Changing a minibinder against a SpoVG family protein

The target is a SpoVG family protein from Bacillota.

Target sequence: MNRQQNAVRPSESPPMEIEVKIYRPSPKGPVLADASVTLNGCFAIRGVQVREGKNGPFISMPSRQVRGEYRDICFPCTREFKQSFDQAVLNAYRMELTQDMEQPPEEQLEQDGPALGGMTM

Starting binder: SSRREEQDAIEDARLDAGDEIRASGGRLSPARRRRLYERMLRYFERRGVSPRRAEYEIENFLDVFPSN

Modelled complex:
Amino acid sequence: MNRQQNAVRPSESPPMEIEVKIYRPSPKGPVLADASVTLNGCFAIRGVQVREGKNGPFISMPSRQVRGEYRDICFPCTREFKQSFDQAVLNAYRMELTQDMEQPPEEQLEQDGPALGGMTM
Amino acid sequence: SSRREEQDAIEDARLDAGDEIRASGGRLSPARRRRLYERMLRYFERRGVSPRRAEYEIENFLDVFPSN
């Protein structure tokens, strides 16, 4: 019996739903936040981090030390999904920072406006 | 070079190879594995990633895909 013809079925292809929970957001690094990511409401990834980089915040995947080397235990493996994943995490991080401020809504809008390389601070 | 630049190179190489593997159905034949391995290794050399680190990262990535 060959089950492999069921492994790739083009008839299923809704976008993967990405839900993010942010922990301990900080405006200053090196670790800007911890995150958990849930895929399609049924698979959870813990140990994701938002970290400060030269060109702005970036996403660090959970890793395990194997024979003295750190090895990512999960990661996006296509550019399209990498972009969706990173955007979801970074957007959640920015929203959590904004919520912490509790400022009047009048004029805070532009500091996180268009998607910029490097965050305006 | 810098630690961040090295990580950027690693991530870019993964995504370049991953897109090709996805486009070919998600399987990684032995021939394609060897070709991607060498392509990633040359890229890492150009970006200044040491050979030992490069080999580790390439194997760590390519090993996740079924070969059938």
């Amino acid at each position: 019996m060959n089950r492999q013809q069921n492994a790739v079925r083009p008839s299923e292809s809704p976008p993967m739903e990405i839900e993010v929970k942010i922990y301990r957001p900080s405006p200053k690094g090196p670790v800007l936040a911890d995150a958990s990511v849930t895929l399609n409401g049924c698979f959870a990834i813990r140990g994701v981090q938002v970290r400060e980089g030269k060109n702005g915040p970036f996403i660090s995947m959970p890793s395990r030390q194997v024979r003295g080397e750190y090895r990512d235990i999960c990661f996006p493996c296509t550019r399209e999904f990498k972009q969706s994943f990173d955007q979801a995490v970074l957007n959640a991080y920015r929203m959590e920072l904004t919520q912490d401020m509790e400022q009047p809504p009048e004029e805070q809008l532009e500091q996180d406006g268009p998607a910029l390389g490097g965050m305006t601070m | 070079s810098s630690r961040r630049e090295e990580q950027d190179a690693i991530e870019d190489a993964r995504l370049d190879a991953g897109d090709e593997i996805r486009a070919s159905g998600g399987r990684l034949s032995p021939a394609r594995r060897r070709r991607l391995y060498e392509r990633m290794l040359r890229y890492f050399e150009r970006r200044g990633v040491s050979p030992r680190r490069a080999e580790y990262e390439i194997e760590n990535f390519l090993d996740v895909f079924p070969s059938n």

All structures and binding outcomes here come from computed predictions, not measurements.

1. Problem: Binder D19, in helix 1, lies against target R79, forming a salt bridge and a hydrogen bond to its backbone. True or false: the D19W mutant is predicted to bind less tightly than the starting design. Solution: True, far less tightly. The mutant has no reliable placement on the target, probably because tryptophan cannot replace the carboxylate's polar bonds. The start remains the running best.

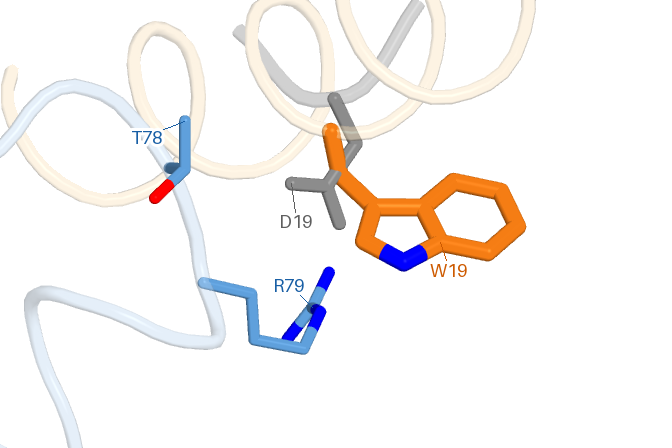
D19W beside target T78 and R79, with the old side chain gray, the new one orange and target residues blue. Dashes in these pictures mark polar contacts in a single prediction; some don't hold up in repeat predictions, and the text doesn't count them.

2. Problem: In helix 1, binder E5 grazes target K54, while binder D19 holds target R79. Do E5D and D19G give better predicted affinity than the running best has? Solution: No, poorer affinity, with an uncertain binding position. Losing the D19 carboxylate is again a plausible cause, though E5D may contribute.

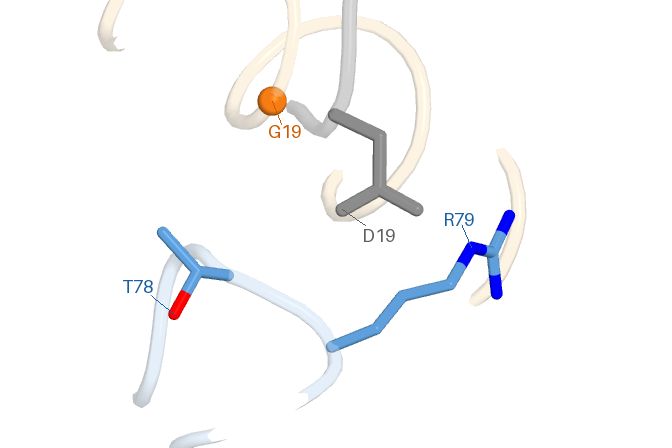
D19G with target T78 and R79.

3. Problem: Binder F61, in helix 3, rests against target F75 and C77, and the binder's terminal N68 has no lasting contact. Do F61W and N68Q hurt predicted binding? Solution: Yes, they hurt it badly, and no dependable complex emerges. The larger indole may not fit where the phenyl ring sat, but this mutant cannot separate the changes.

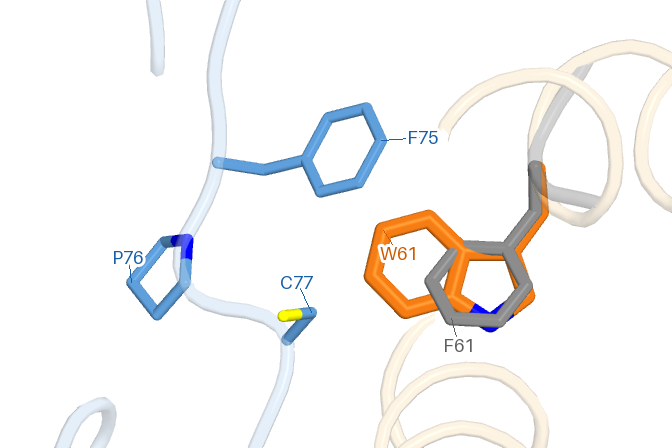
F61W laid onto the earlier design's pose, with target F75, P76 and C77.

4. Problem: Binder L15, in helix 1, nestles against target C77, T78, R79 and K82, while binder loop residue R27 makes no stable contact. Do L15F and R27K improve complementarity at the modelled interface? Solution: No, predicted binding worsens greatly, and the placement is unreliable. R27K keeps its charge, so crowding by the rigid ring at position 15 seems the likelier cause.

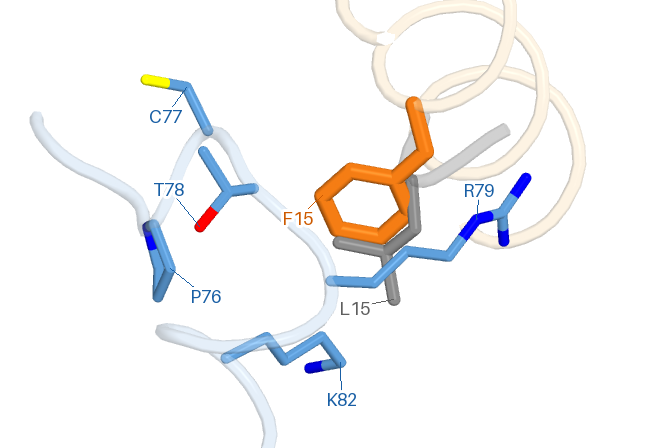
L15F among target C77, T78, R79 and K82.

5. Problem: L15A shortens the same binder leucine that meets target C77, T78, R79 and K82. Is it expected to increase affinity? Solution: No, little change is expected, and L15 stays. Alanine touches only target R79, while binder E11 gains packing against target K82. That gain may compensate, or leucine's extra reach may add little.

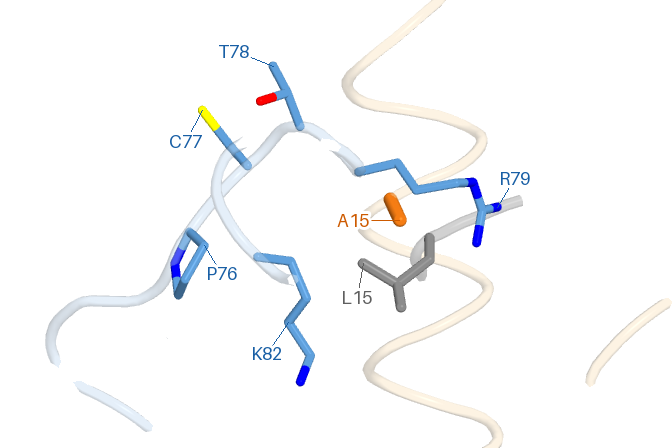
L15A among target C77, T78, R79 and K82.

6. Problem: Binder D12, in helix 1, forms a salt bridge with target R79, and binder F61 meets target F75 and C77. True or false: the mutant with D12K and F61Y is predicted to bind less tightly than the running best. Solution: True, it is predicted to bind less tightly, with no trustworthy arrangement. Lysine may repel target R79, and tyrosine's hydroxyl may suit the nonpolar patch poorly. Either could be responsible.

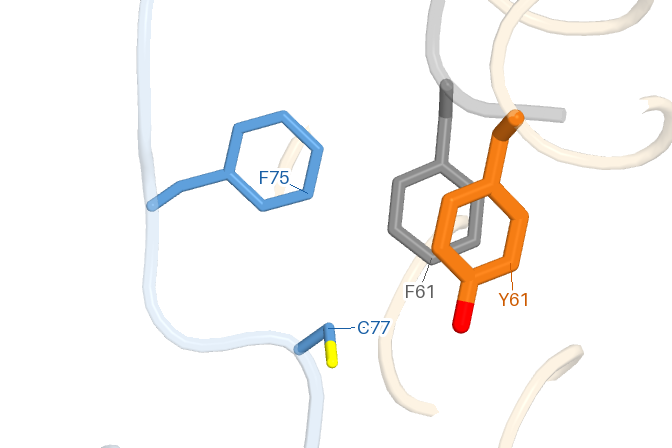
F61Y beside target F75 and C77.

7. Problem: Binder S2 begins helix 1 and has no consistent target contact. Does S2A give better predicted affinity than the running best has? Solution: No, about equal affinity, so S2 stays. Alanine does not engage the target either. Binder N60 loses its packing against target R71, which suggests that this contact matters little.

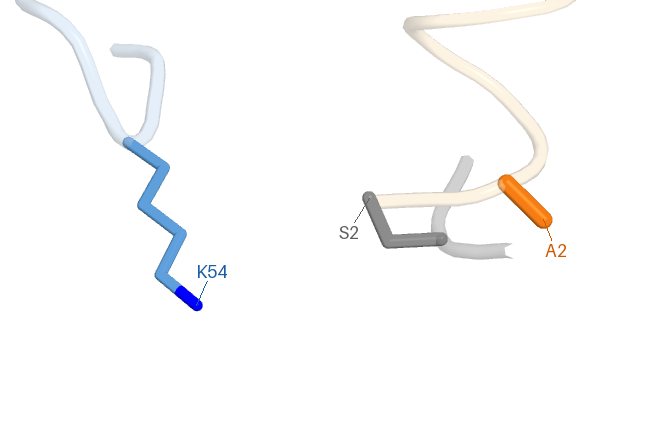
S2A with target K54.

8. Problem: Binder E11, in helix 1, makes a salt bridge with target K82, and binder Y56, in helix 3, leans on target R71. Do E11F and Y56F hurt predicted binding? Solution: Yes, severely, leaving no reliable complex. Losing the charge pair is a likely reason, although removing the tyrosine hydroxyl could also matter.

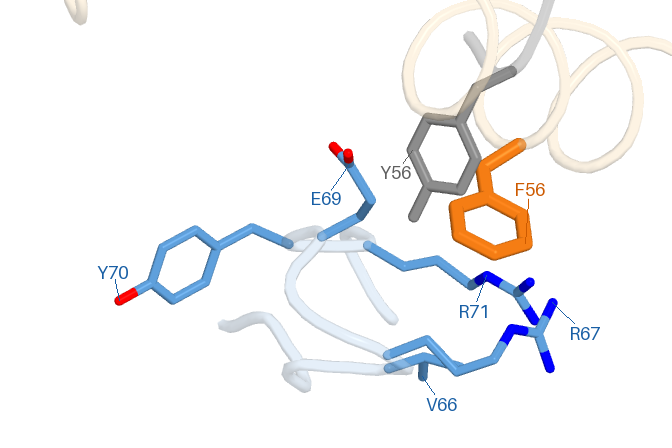
Y56F near target E69, Y70 and R71.

9. Problem: In helix 1, binder L15 sits against target C77 through R79 and K82, while binder G18 just brushes target C77 and T78. Do L15H and G18I improve modelled complementarity? Solution: No, predicted binding is far worse, and the binding position is uncertain. Histidine brings a polar ring to a leucine site, and isoleucine may fill space needed for a close approach.

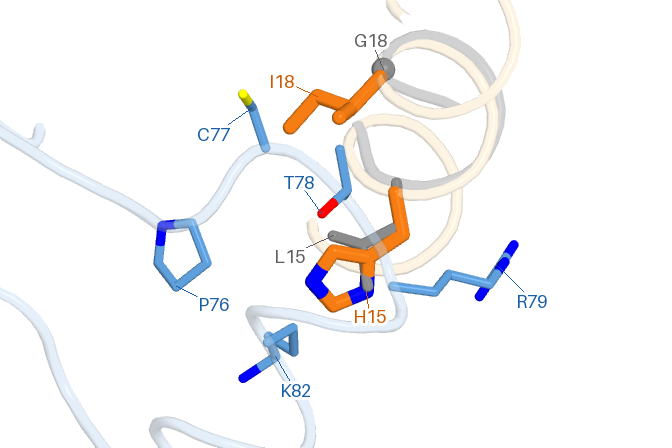
L15H and G18I laid onto the earlier design's pose, with target C77, T78, R79 and K82.

10. Problem: Binder R22, in helix 1, touches target T78. Binder N60, in helix 3, lies against target R71 and hydrogen bonds to it. Are R22V and N60E expected to increase affinity? Solution: Yes, an increase is expected, and this mutant becomes the running best. V22 still touches target T78, while E60 has no persistent contact. Compact valine may suit threonine's methyl group, or a less positive binder may suit this basic surface, but neither change can be credited alone.

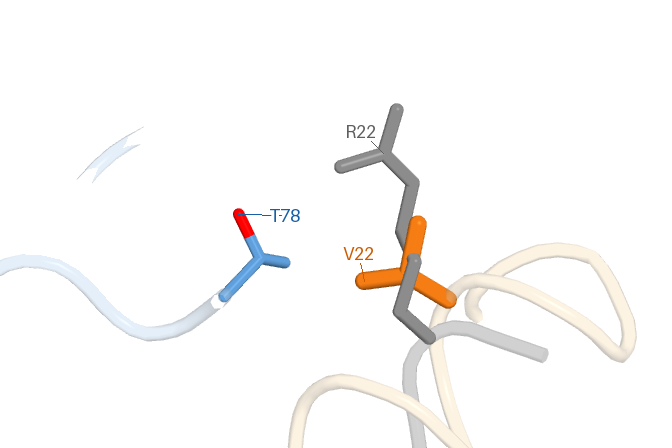
R22V beside target T78.

11. Problem: N68, in the binder's terminal loop, has no regular partner on the target. True or false: the N68Q mutant is predicted to bind less tightly than the running best. Solution: False, it is predicted to bind more tightly, and N68Q is carried forward. Q68 finds no partner either, so the contacts do not explain the gain. The result does point to F61W as the trouble in mutant 3.

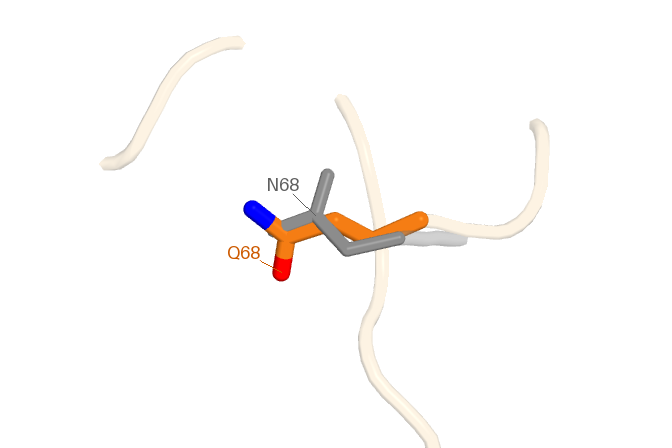
N68Q, with no target residue close enough to draw.

12. Problem: In the running best, binder E11 pairs with target K82 but sits near the like charge of target D72. Binder Y56 still meets target R71. Do E11F and Y56F give better predicted affinity in this setting? Solution: No, far poorer affinity, again without a dependable placement. Any relief of repulsion seems outweighed by the lost salt bridge, the added ring or the missing hydroxyl.

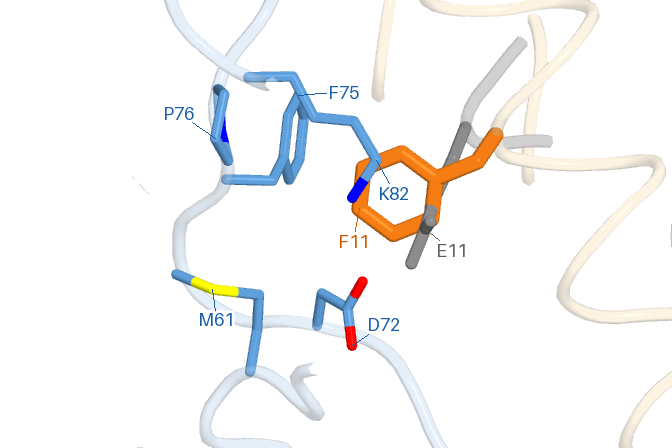
E11F near target D72, F75 and K82.

13. Problem: In helix 1, binder R4 rests on target F58, and binder L15 on target C77 through R79 and K82. Do R4F and L15W hurt predicted binding? Solution: Yes, greatly, and no convincing complex forms. Every ring tried at position 15 has accompanied a large loss, which suggests limited room, though each came with a second change.

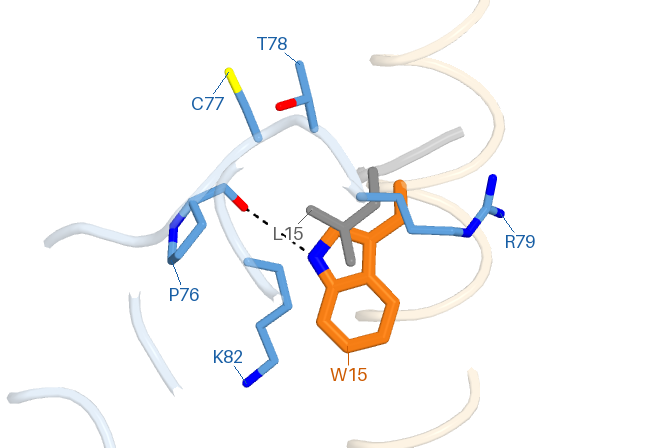
L15W among target C77, T78, R79 and K82.

14. Problem: In helix 3, binder E60 only skims target R64 and R71, and binder V64 has no sustained contact. Do E60T and V64L improve modelled complementarity? Solution: Yes, predicted binding improves, and both join the running best. T60 makes no lasting contact, but L64 now reaches target F75. Added hydrophobic packing is the likely reason, although V64L is not tested alone.

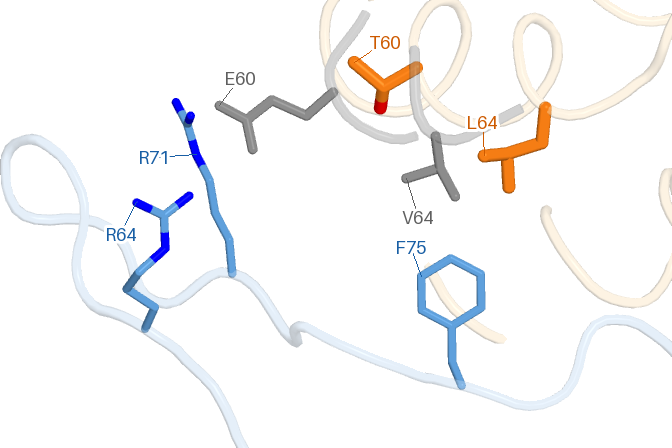
E60T and V64L with target R64, R71 and F75.

15. Problem: Binder D12, in helix 1, now only grazes target R79. Is D12E expected to increase affinity? Solution: No, essentially no change is expected, and D12 stays. The longer glutamate forms a salt bridge with target R79, but binder L15 loses contact with target C77. The two effects may cancel.

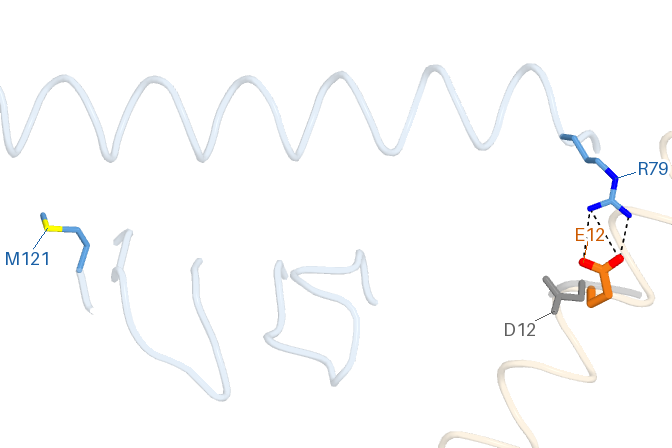
D12E with target R79 and M121.

16. Problem: Neither binder S1, at the chain's start, nor binder F44, in helix 2, holds a target contact. True or false: the mutant with S1P and F44L is predicted to bind less tightly than the running best. Solution: True, and both changes are dropped. Neither new residue engages the target, yet binder L15 loses its packing against target C77. An indirect shift in the binder's helices is one possible cause.

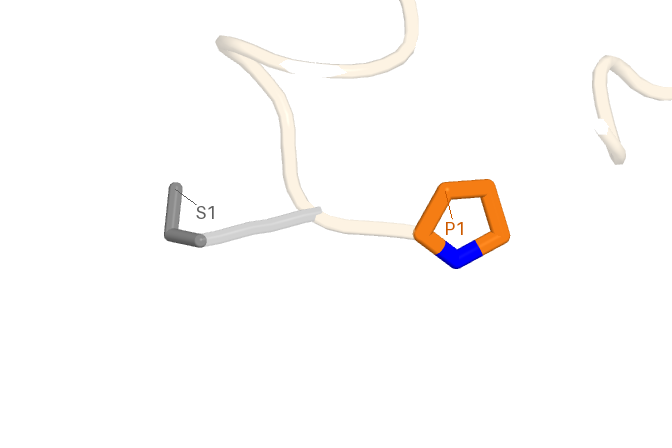
S1P with the old binder laid onto the new pose and no target residue close enough to draw.

17. Problem: Binder S24, in helix 1, and binder R47, in helix 2, lack stable target contacts. Do S24R and R47K give better predicted affinity than the running best has? Solution: No, about equal affinity, so neither is kept. The new side chains also stay out of the interface, which probably explains the outcome.

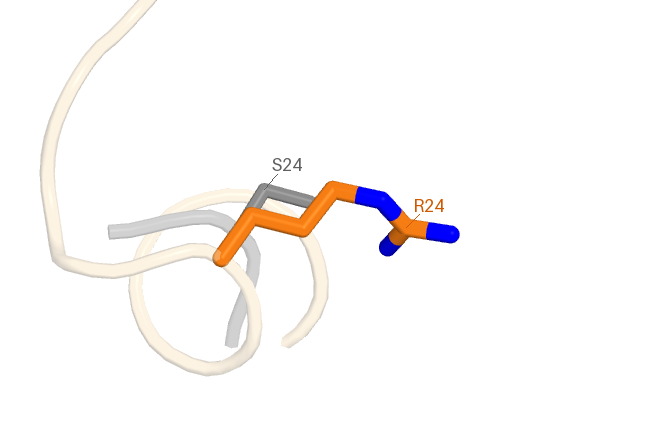
S24R, with no target residue close enough to draw.

The overall best is mutant 14, which carries R22V, N60T, V64L and N68Q and is predicted to bind far better than the start.

Final binder: SSRREEQDAIEDARLDAGDEIVASGGRLSPARRRRLYERMLRYFERRGVSPRRAEYEIETFLDLFPSQ

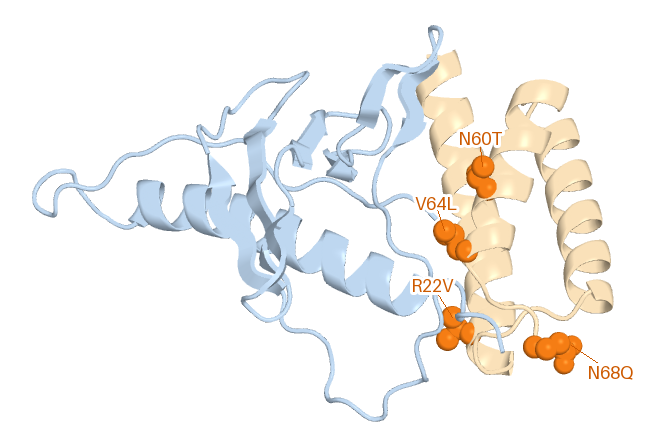
The final complex, with the target pale blue, the binder pale orange and side chains that differ from the start as orange spheres.

The predictions favor a binder that combines charge pairs with close nonpolar packing. In the confidently modelled final interface, helix 1 offers acidic D19 to target R79, acidic E11 to target K82, and basic R14 and polar Q7 to target D72. Binder L15 and V22 cover the stretch around target T78, while binder R3 and R4 rest on target Y70 and F58. From helix 3, hydrophobic F61 and L64 meet target F75, with F61 also reaching target C77. Binder Y56 lies against target R71, and binder R53 pairs with target E69 and hydrogen bonds to the backbone of target Y70.

The predictions most directly favor keeping the acid at binder position 19, and they accept leucine or alanine at 15. Paired changes, which are less conclusive, support valine at 22 and leucine at 64, and suggest that position 60 needs no hydrogen bond to the target. They also argue against rings at 11 or 15, bulk at 18, a positive charge at 12, and anything larger than phenylalanine at 61.